Fitting a helical minibinder to a bacterial sulfurtransferase

This site on a bacterial sulfurtransferase posed a problem of mixed chemistry. Acidic side chains, a lysine and small polar residues lay alongside aromatic rings and a methionine. A binder had to cover the oily parts without stripping water from polar groups and leaving them unpaired. All structures and binding outcomes here were computed predictions, not measurements.

Target sequence: MEKNMSANFTEVVQNAQEGLEVLKANEAQAALNADPNTMILDVRDEGDLNLTGIIPGTVNVSMGTLYFKADHNMPAEFQDPNLGDKDRPIITTCTLGMVACIAAKTLKDYGFKNVKVLEGGNQAWKEAGLPLEEA

Starting minibinder sequence: SREELDRFFEDLKRRYERIKERAAKLEPDEEVEDFLYDLERSYERFISKMRRAGDNEKRIEKILRHYEEFVRFYEYMVRRLEEEEREERRRRRR

Structure prediction before any mutation:
């Protein structure tokens, strides 16, 4: 493993983005329409969801718990059932999309096959005028 | 009630202290050191969030429920570390 020196948040996000497909808000909506099995995964803490609202159908798994909830080697009681199919299309999001890149990289490292990131997060979705719900 | 939330908070603190005590008995290696670092950082975030929540009972309850997920995970992980150490010691006694 490469020894990590002093990284900053921007560098961590940029490194996570390598090899990831990033979707603008309208592209993410089109992907949801094209494949209703697609899951929006919001990685914010539950208490922060209403800062923007949630995209309809969102599954929320905080970034802090994602490490074990997405790990299929954990006992089933620690896993999130929504993360049981590594072939399920996932679009990760958060408020601004930065932490979502880290989440997407974690999922890909765990063997999830189809993981994309909502560019600009729920804030960009909101600015595009797309539907949001209360959490 | 606030009394129920206070009992929940004290329970989580006791469980955290037990996990820490158990891990401290293990042979220190990179895995154990990483575990202790994550455990302490998680606890510090929990306490900080509790302090910021003040008397907001809805916020307090969400913080406690969220942190309990970590406590259950750390209880599982420390048990795994204890088991790995026992197995490693058995292999070395030959």
């Amino acid at each position: 493993m490469e020894k990590n020196m002093s990284a900053n948040f921007t560098e961590v996000v940029q490194n996570a983005q390598e090899g990831l497909e990033v979707l603008k808000a309208n592209e993410a909506q089109a992907a949801l329409n094209a494949d209703p099995n697609t899951m929006i995964l919001d990685v914010r803490d539950e208490g922060d969801l209403n800062l923007t609202g949630i995209i309809p159908g969102t599954v929320n798994v905080s970034m802090g718990t994602l490490y074990f909830k997405a790990d299929h080697n954990m006992p089933a009681e620690f896993q999130d059932p929504n993360l049981g199919d590594k072939d399920r299309p996932i679009i990760t999001t958060c408020t601004l999309g930065m932490v979502a890149c880290i989440a997407a990289k974690t999922l890909k490292d765990y063997g999830f096959k189809n993981v994309k990131v909502l560019e600009g997060g729920n804030q960009a979705w909101k600015e595009a005028g797309l539907p949001l719900e209360e959490a | 009630s606030r009394e129920e939330l206070d009992r929940f908070f004290e329970d989580l603190k006791r469980r955290y202290e037990r996990i820490k005590e158990r891990a401290a008995k293990l042979e220190p290696d990179e895995e154990v050191e990483d575990f202790l670092y994550d455990l302490e950082r998680s606890y510090e975030r929990f306490i900080s969030k509790m302090r910021r929540a003040g008397d907001n009972e809805k916020r307090i309850e969400k913080i406690l429920r969220h942190y309990e997920e970590f406590v259950r995970f750390y209880e599982y992980m420390v048990r795994r570390l204890e088991e790995e150490e026992r197995e490693e010691r058995r292999r070395r006694r030959r």

The 94-residue binder faced the target mainly with its third helix. Each step swapped one or more binder residues in the reference, the best design up to that point.

Step 1. Under Glu69Pro and Phe73Met, predicted binding was worse. In the binder's third helix, Glu69 had formed a salt bridge with target Lys69, and Phe73 had rested against target Phe68 and Met74. The variant could not be placed reliably. Proline removes the charge and interrupts helical hydrogen bonding, making it a plausible culprit, though the loss of the ring may also have mattered.

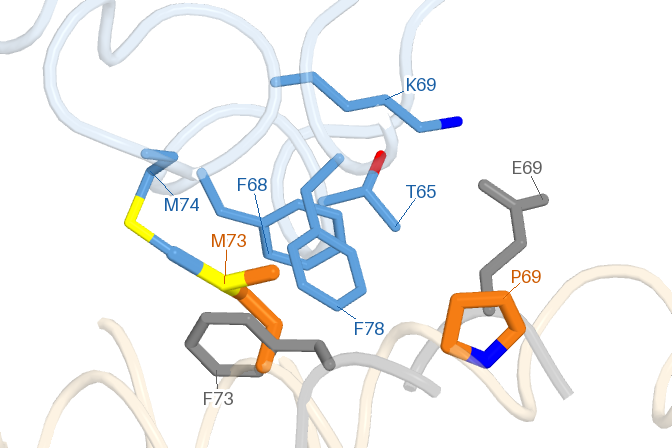
Phe73Met and Glu69Pro near target Thr65, Phe68, Lys69, Met74 and Phe78, with old side chains gray, new ones orange and target residues blue. Here and below, any dashes link polar atoms that lie close in one sampled model; the text counts only contacts that most of the models share.

Step 2. With Arg45Pro, Lys49Tyr, Arg59Asn and Lys62Arg, predicted binding went down, and the pose became uncertain. On the binder's second helix, Lys49 had paired with target Asp45, which Arg45 grazed. On the third, Arg59 had brushed target Gly47 and Lys62 had leaned on target Glu46. Losing positive charge beside these acids, or putting proline in a helix, could have been responsible.

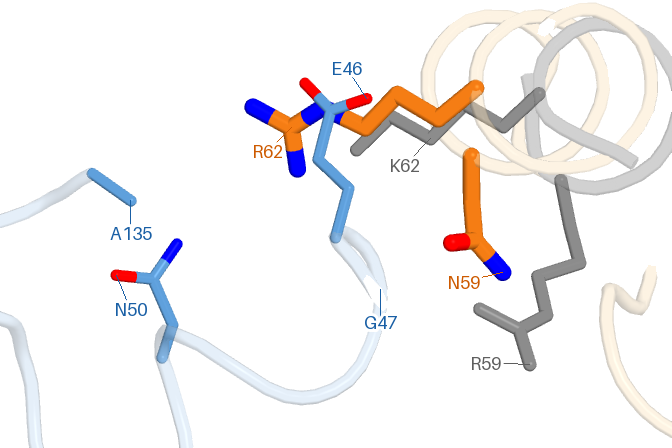
Lys62Arg and Arg59Asn near target Glu46, Gly47, Asn50 and Ala135.

Step 3. With Lys62Ser in place, modelled binding was about the same as for the reference, which was retained. The lysine had lain against target Glu46, whereas serine only just reached Glu46 and Gly47. The long, charged side chain apparently contributed little.

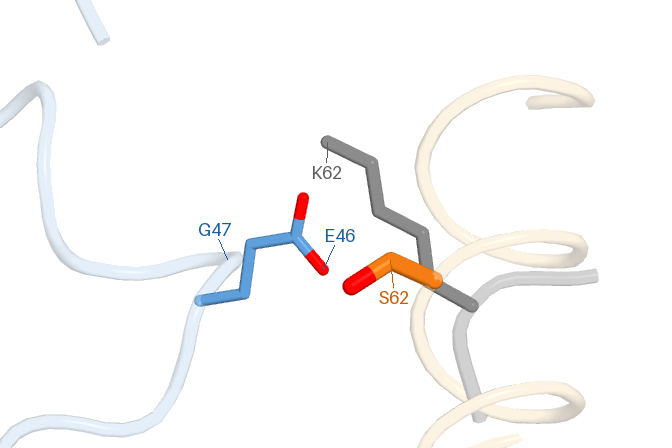
Lys62Ser beside target Glu46 and Gly47.

Step 4. According to the model, Arg45Asn, Arg59Lys, Phe70Thr and Tyr76Ile likely diminished binding. Binder Phe70 had covered target Gly64, Thr65 and Phe68, and Tyr76 had covered target Met74, Pro75 and Phe78. The two arginines had made only glancing contacts. No dependable pose emerged. Both rings gave way to beta-branched residues, which offer less surface and suit helices less well, but no swap could be blamed individually.

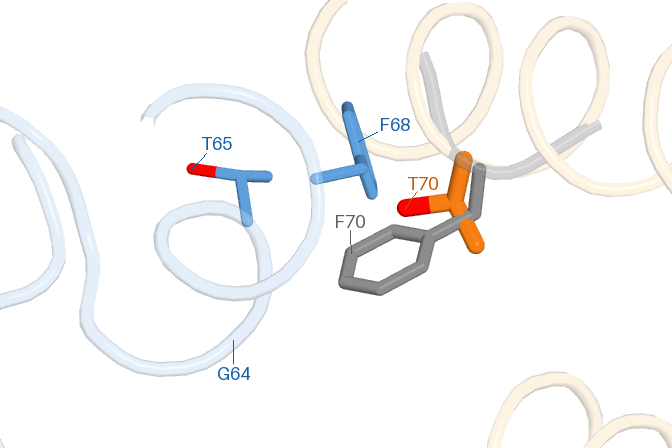
Phe70Thr near target Gly64, Thr65 and Phe68, with the variant laid onto the earlier design's pose.

Step 5. The predicted interaction between the target and the Glu44Ala, Phe70Lys variant was essentially unaffected, so the reference stood. Binder position 44 made no lasting contact in either form. Lys70 traded the ring's packing for a hydrogen bond to the backbone of target Gly64, suggesting that a polar contact could stand in for a nonpolar one here.

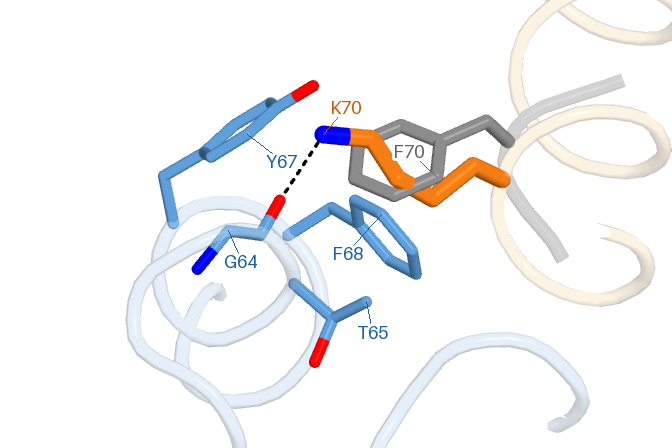
Phe70Lys near target Gly64, Thr65, Tyr67 and Phe68.

Step 6. Under His66Gln, Phe70Val, Arg72Gln and Phe73Leu, computed binding was worse, with no trustworthy pose. All four lay in the third helix, where His66 had hydrogen-bonded to target Ser62 and Arg72 had skimmed target Glu77 and Phe78. Shrinking both phenylalanines may have left target Phe68 and Met74 poorly covered, although the other swaps confounded that reading.

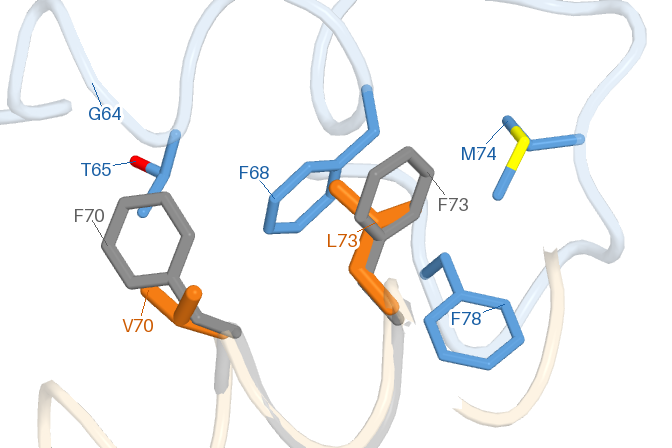
Phe73Leu and Phe70Val near target Gly64, Thr65, Phe68, Met74 and Phe78, with the variant laid onto the earlier design's pose.

Step 7. With Phe9Tyr, Lys62Ser, Phe70Lys and Glu83Arg, predicted binding went up, and this variant became the reference. Binder positions 9 and 83 had no steady contacts before or after. Ser62 again touched the target only lightly, Lys70 grazed target Gly64, Thr65 and Tyr67, and binder Phe73 gained packing against that tyrosine. The new packing may have helped, but since Lys62Ser and Phe70Lys had each appeared in a neutral step, the source of the gain was unclear.

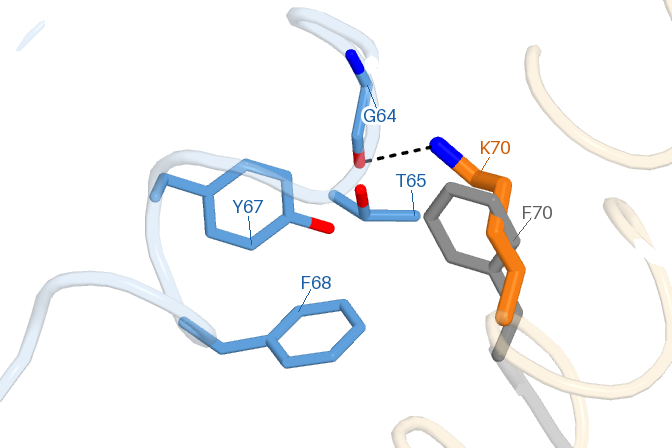
Phe70Lys with target Gly64, Thr65, Tyr67 and Phe68.

Step 8. With Asp34Trp in place, modelled binding roughly matched that of the reference. The aspartate, in the second helix, had made no steady contact, while tryptophan reached target Tyr67 and lay against it. An added contact did not guarantee a gain, and the swap was dropped.

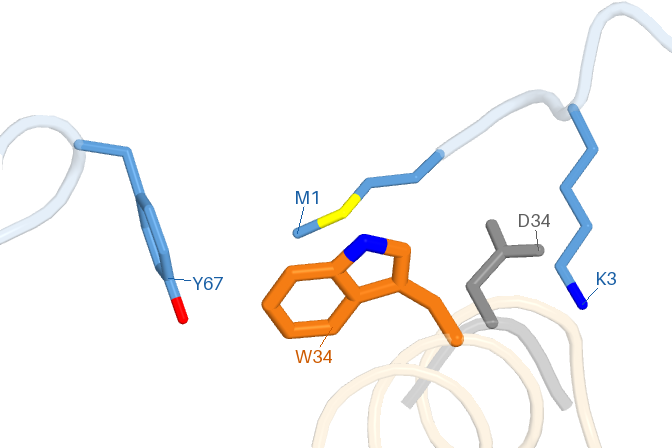
Asp34Trp near target Met1, Lys3 and Tyr67.

Step 9. By the model's account, Glu31Pro and Lys70Glu likely had no real effect on binding, and neither was kept. Binder position 31 stayed clear of the target. Glu70 sat against target Gly64, where lysine had made light contact, and binder Tyr74 gained a hydrogen bond to target Tyr67. Tolerance of the reversal suggested that positive charge was not essential at position 70.

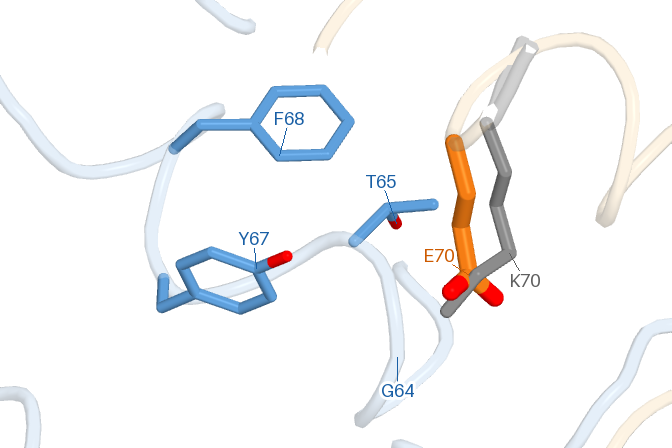
Lys70Glu near target Gly64, Thr65, Tyr67 and Phe68.

Step 10. The predicted interaction between the target and the Lys49Met, Glu69Pro variant suffered badly, and its placement was unreliable. These swaps removed the binder's salt bridges to target Asp45 and Lys69, respectively. The lost charges could not be separated from the likely distortion of the third helix by proline.

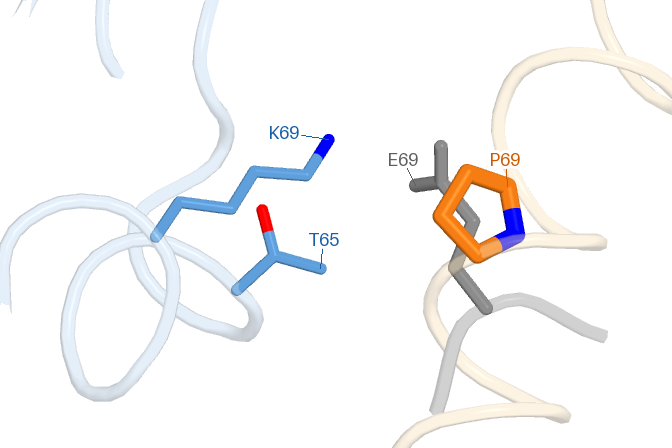
Glu69Pro near target Thr65 and Lys69.

Step 11. Under Arg65Pro and Tyr76Lys, predicted binding was far worse, and no pose was convincing. Binder Arg65 had no steady contact in this reference, but proline there could have bent the main binding helix. Lysine also put a charge where the tyrosine ring had covered nonpolar target Met74, Pro75 and Phe78. Either might explain the loss.

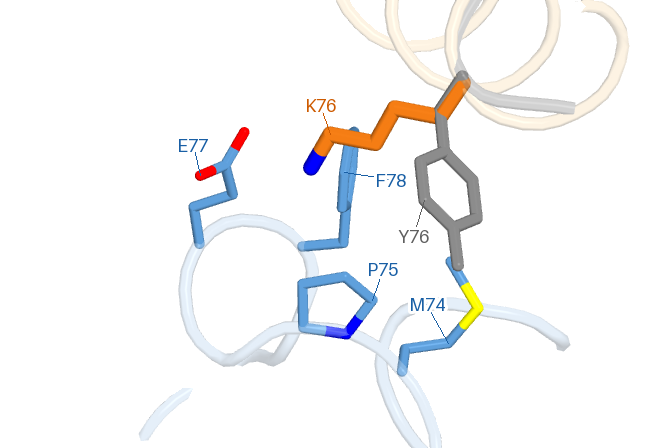
Tyr76Lys near target Met74, Pro75, Glu77 and Phe78, with the variant laid onto the earlier design's pose.

Step 12. With Asp38Phe and Ser62Ala, computed binding fell steeply, leaving the pose in doubt. Asp38, on the binder's second helix, had hydrogen-bonded to target Tyr67, a bond phenylalanine cannot make. Binder Ser62 had scarcely met target Glu46 and Gly47, so the aspartate seemed the costlier loss.

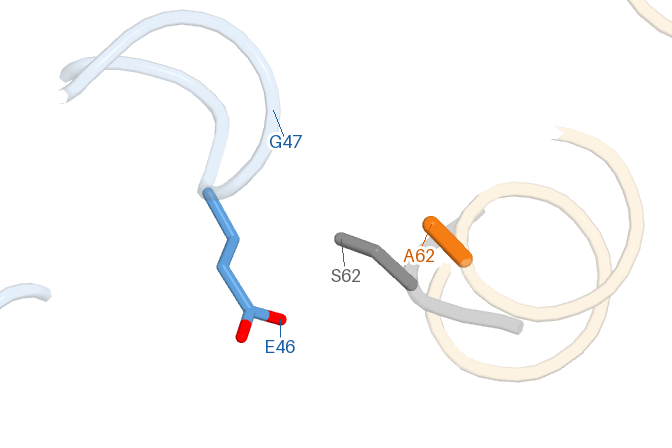
Ser62Ala beside target Glu46 and Gly47.

Step 13. With Asp38Tyr in place, modelled binding was weaker than for the reference, again without a reliable pose. This single swap showed that position 38 mattered. A compact carboxylate probably suited the hydrogen bond to target Tyr67 better than a bulky ring, even one bearing a hydroxyl.

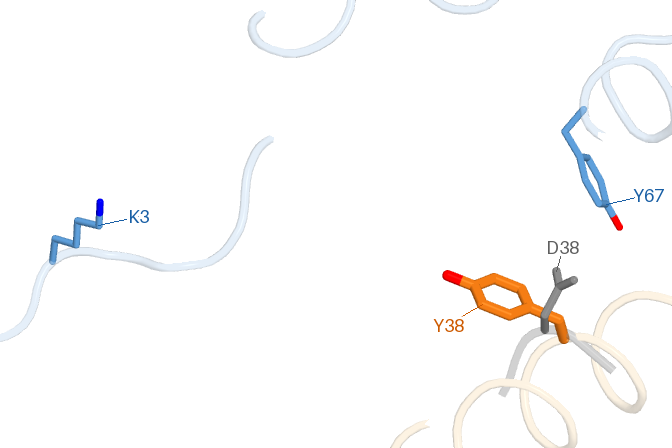
Asp38Tyr near target Lys3 and Tyr67.

Step 14. The model indicated that Phe35Trp and Glu69Asn likely diminished binding greatly, and it settled on no pose. Binder Phe35 had no steady target contact, though a larger ring might have disturbed the fold. Asparagine, shorter and neutral, could not preserve the salt bridge to target Lys69. That pairing thus looked important even without proline involved, although it was never tested alone.

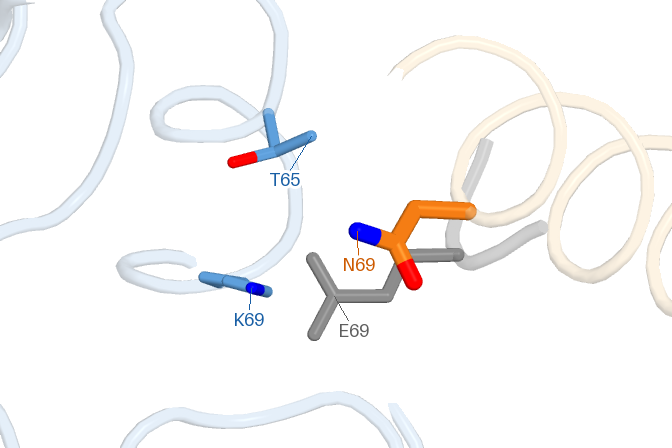
Glu69Asn near target Thr65 and Lys69.

Step 15. The predicted interaction between the target and the Tyr67Asn variant was about unchanged, and the reference stayed. This binder tyrosine, in the third helix, was distinct from the target's Tyr67. Neither it nor the asparagine engaged the target steadily, which fitted the neutral result.

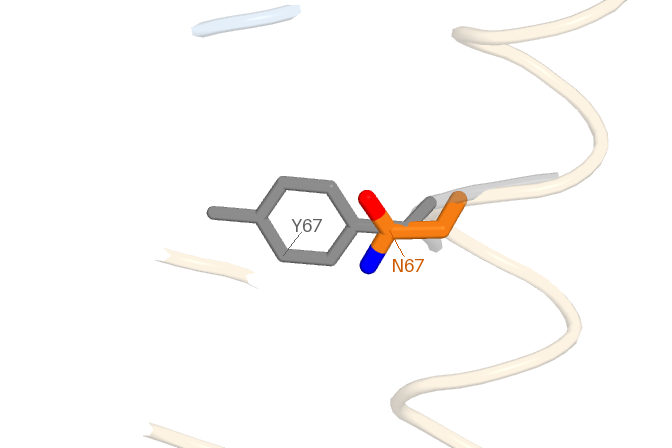
Tyr67Asn on the binder, with no target residue close enough to be drawn.

Step 16. Under Arg59Tyr and Glu82Arg, predicted binding was better, and both entered the reference. Binder Arg59 had only brushed target Gly47, whereas tyrosine packed against it. Having no side chain, glycine lets a flat ring approach the backbone closely. Binder position 82 made no steady contact, so the tyrosine was the likelier contributor, though the added positive charge could have helped.

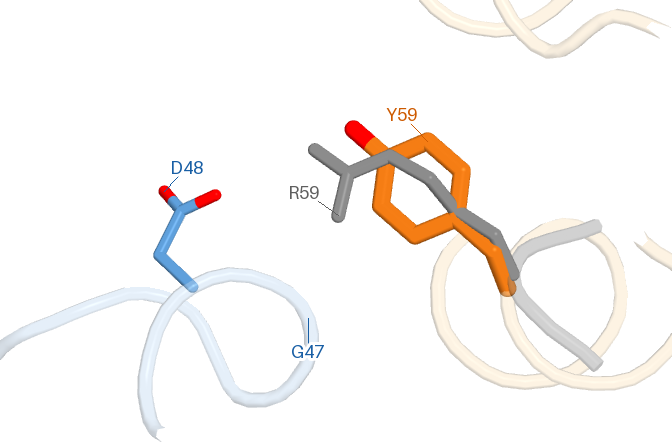
Arg59Tyr beside target Gly47 and Asp48.

Step 17. With Asp38Leu, Ser62Lys, Tyr74His and Arg93Gly, computed binding dropped sharply, and the variant could not be positioned with confidence. Leucine could not keep the hydrogen bond to target Tyr67. Binder Ser62 and Tyr74 had made only faint contacts, and Arg93 no steady one. Given step 13, losing Asp38 was the leading suspect.

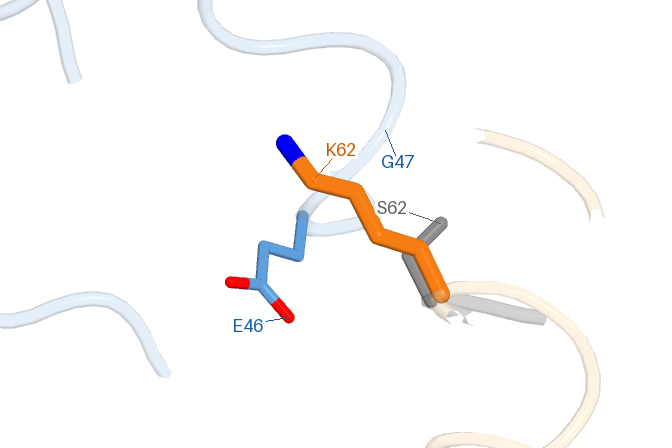
Ser62Lys beside target Glu46 and Gly47.

Step 18. With His66Leu in place, modelled binding was far stronger than for the reference, and the swap was kept. The histidine, by then only grazing target Asp45, Ser62 and Thr65, gave way to a leucine that packed against Asp45 and Ser62. Binder Tyr59 also gained a hydrogen bond to target Asp48. Leucine favors helices and probably fitted this spot more snugly, despite its polar neighbors.

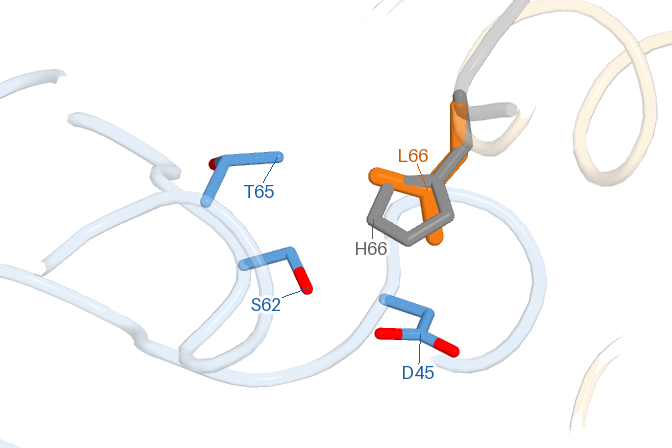
His66Leu near target Asp45, Ser62 and Thr65.

The design from step 18 was the best overall. It carried Phe9Tyr, Arg59Tyr, Lys62Ser, His66Leu, Phe70Lys, Glu82Arg and Glu83Arg, and was predicted to bind far better than the starting design, with a confidently modelled interface.

Final minibinder sequence: SREELDRFYEDLKRRYERIKERAAKLEPDEEVEDFLYDLERSYERFISKMRRAGDNEKYIESILRLYEEKVRFYEYMVRRLRREEREERRRRRR

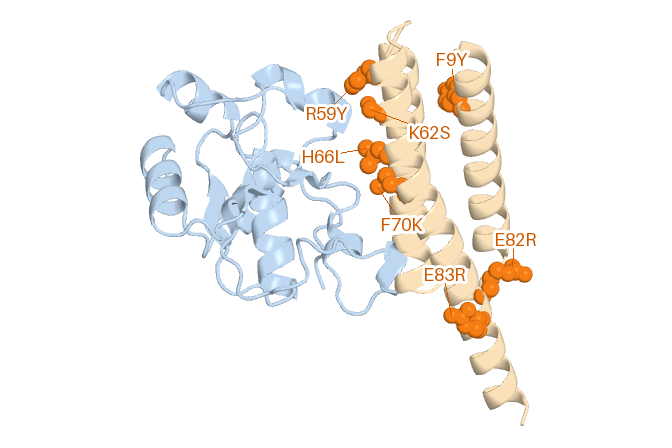
The whole final complex, with the target pale blue, the binder pale orange and side chains that differ from the start as orange spheres.

The predictions favored a helix that matched each patch of the site in turn. At the acidic patch, they favored binder Leu66 against target Asp45 and Ser62, and Tyr59 lying on target Gly47 while hydrogen-bonding to Asp48. Positive side chains completed it, with binder Lys49 pairing with target Asp45 and Asp48, and Arg65 with target Glu46. The target's Lys69 appeared to need an acid, supplied by binder Glu69.

At the oily patch, the models favored rings: binder Phe73 against target Tyr67, Phe68, Met74 and Phe78, and Tyr76 against target Met74, Pro75 and Phe78. Target Tyr67 took hydrogen bonds from binder Asp38 and Tyr74. Binder Lys70 bonded to the backbone of target Gly64, though phenylalanine and glutamate were also tolerated there.

The clearest thing to avoid was a bulky replacement for binder Asp38. On evidence from combined swaps, the predictions also disfavored proline within the binding stretches of helix, loss of the salt bridges at binder positions 49 and 69, and removal of the rings at 73 and 76.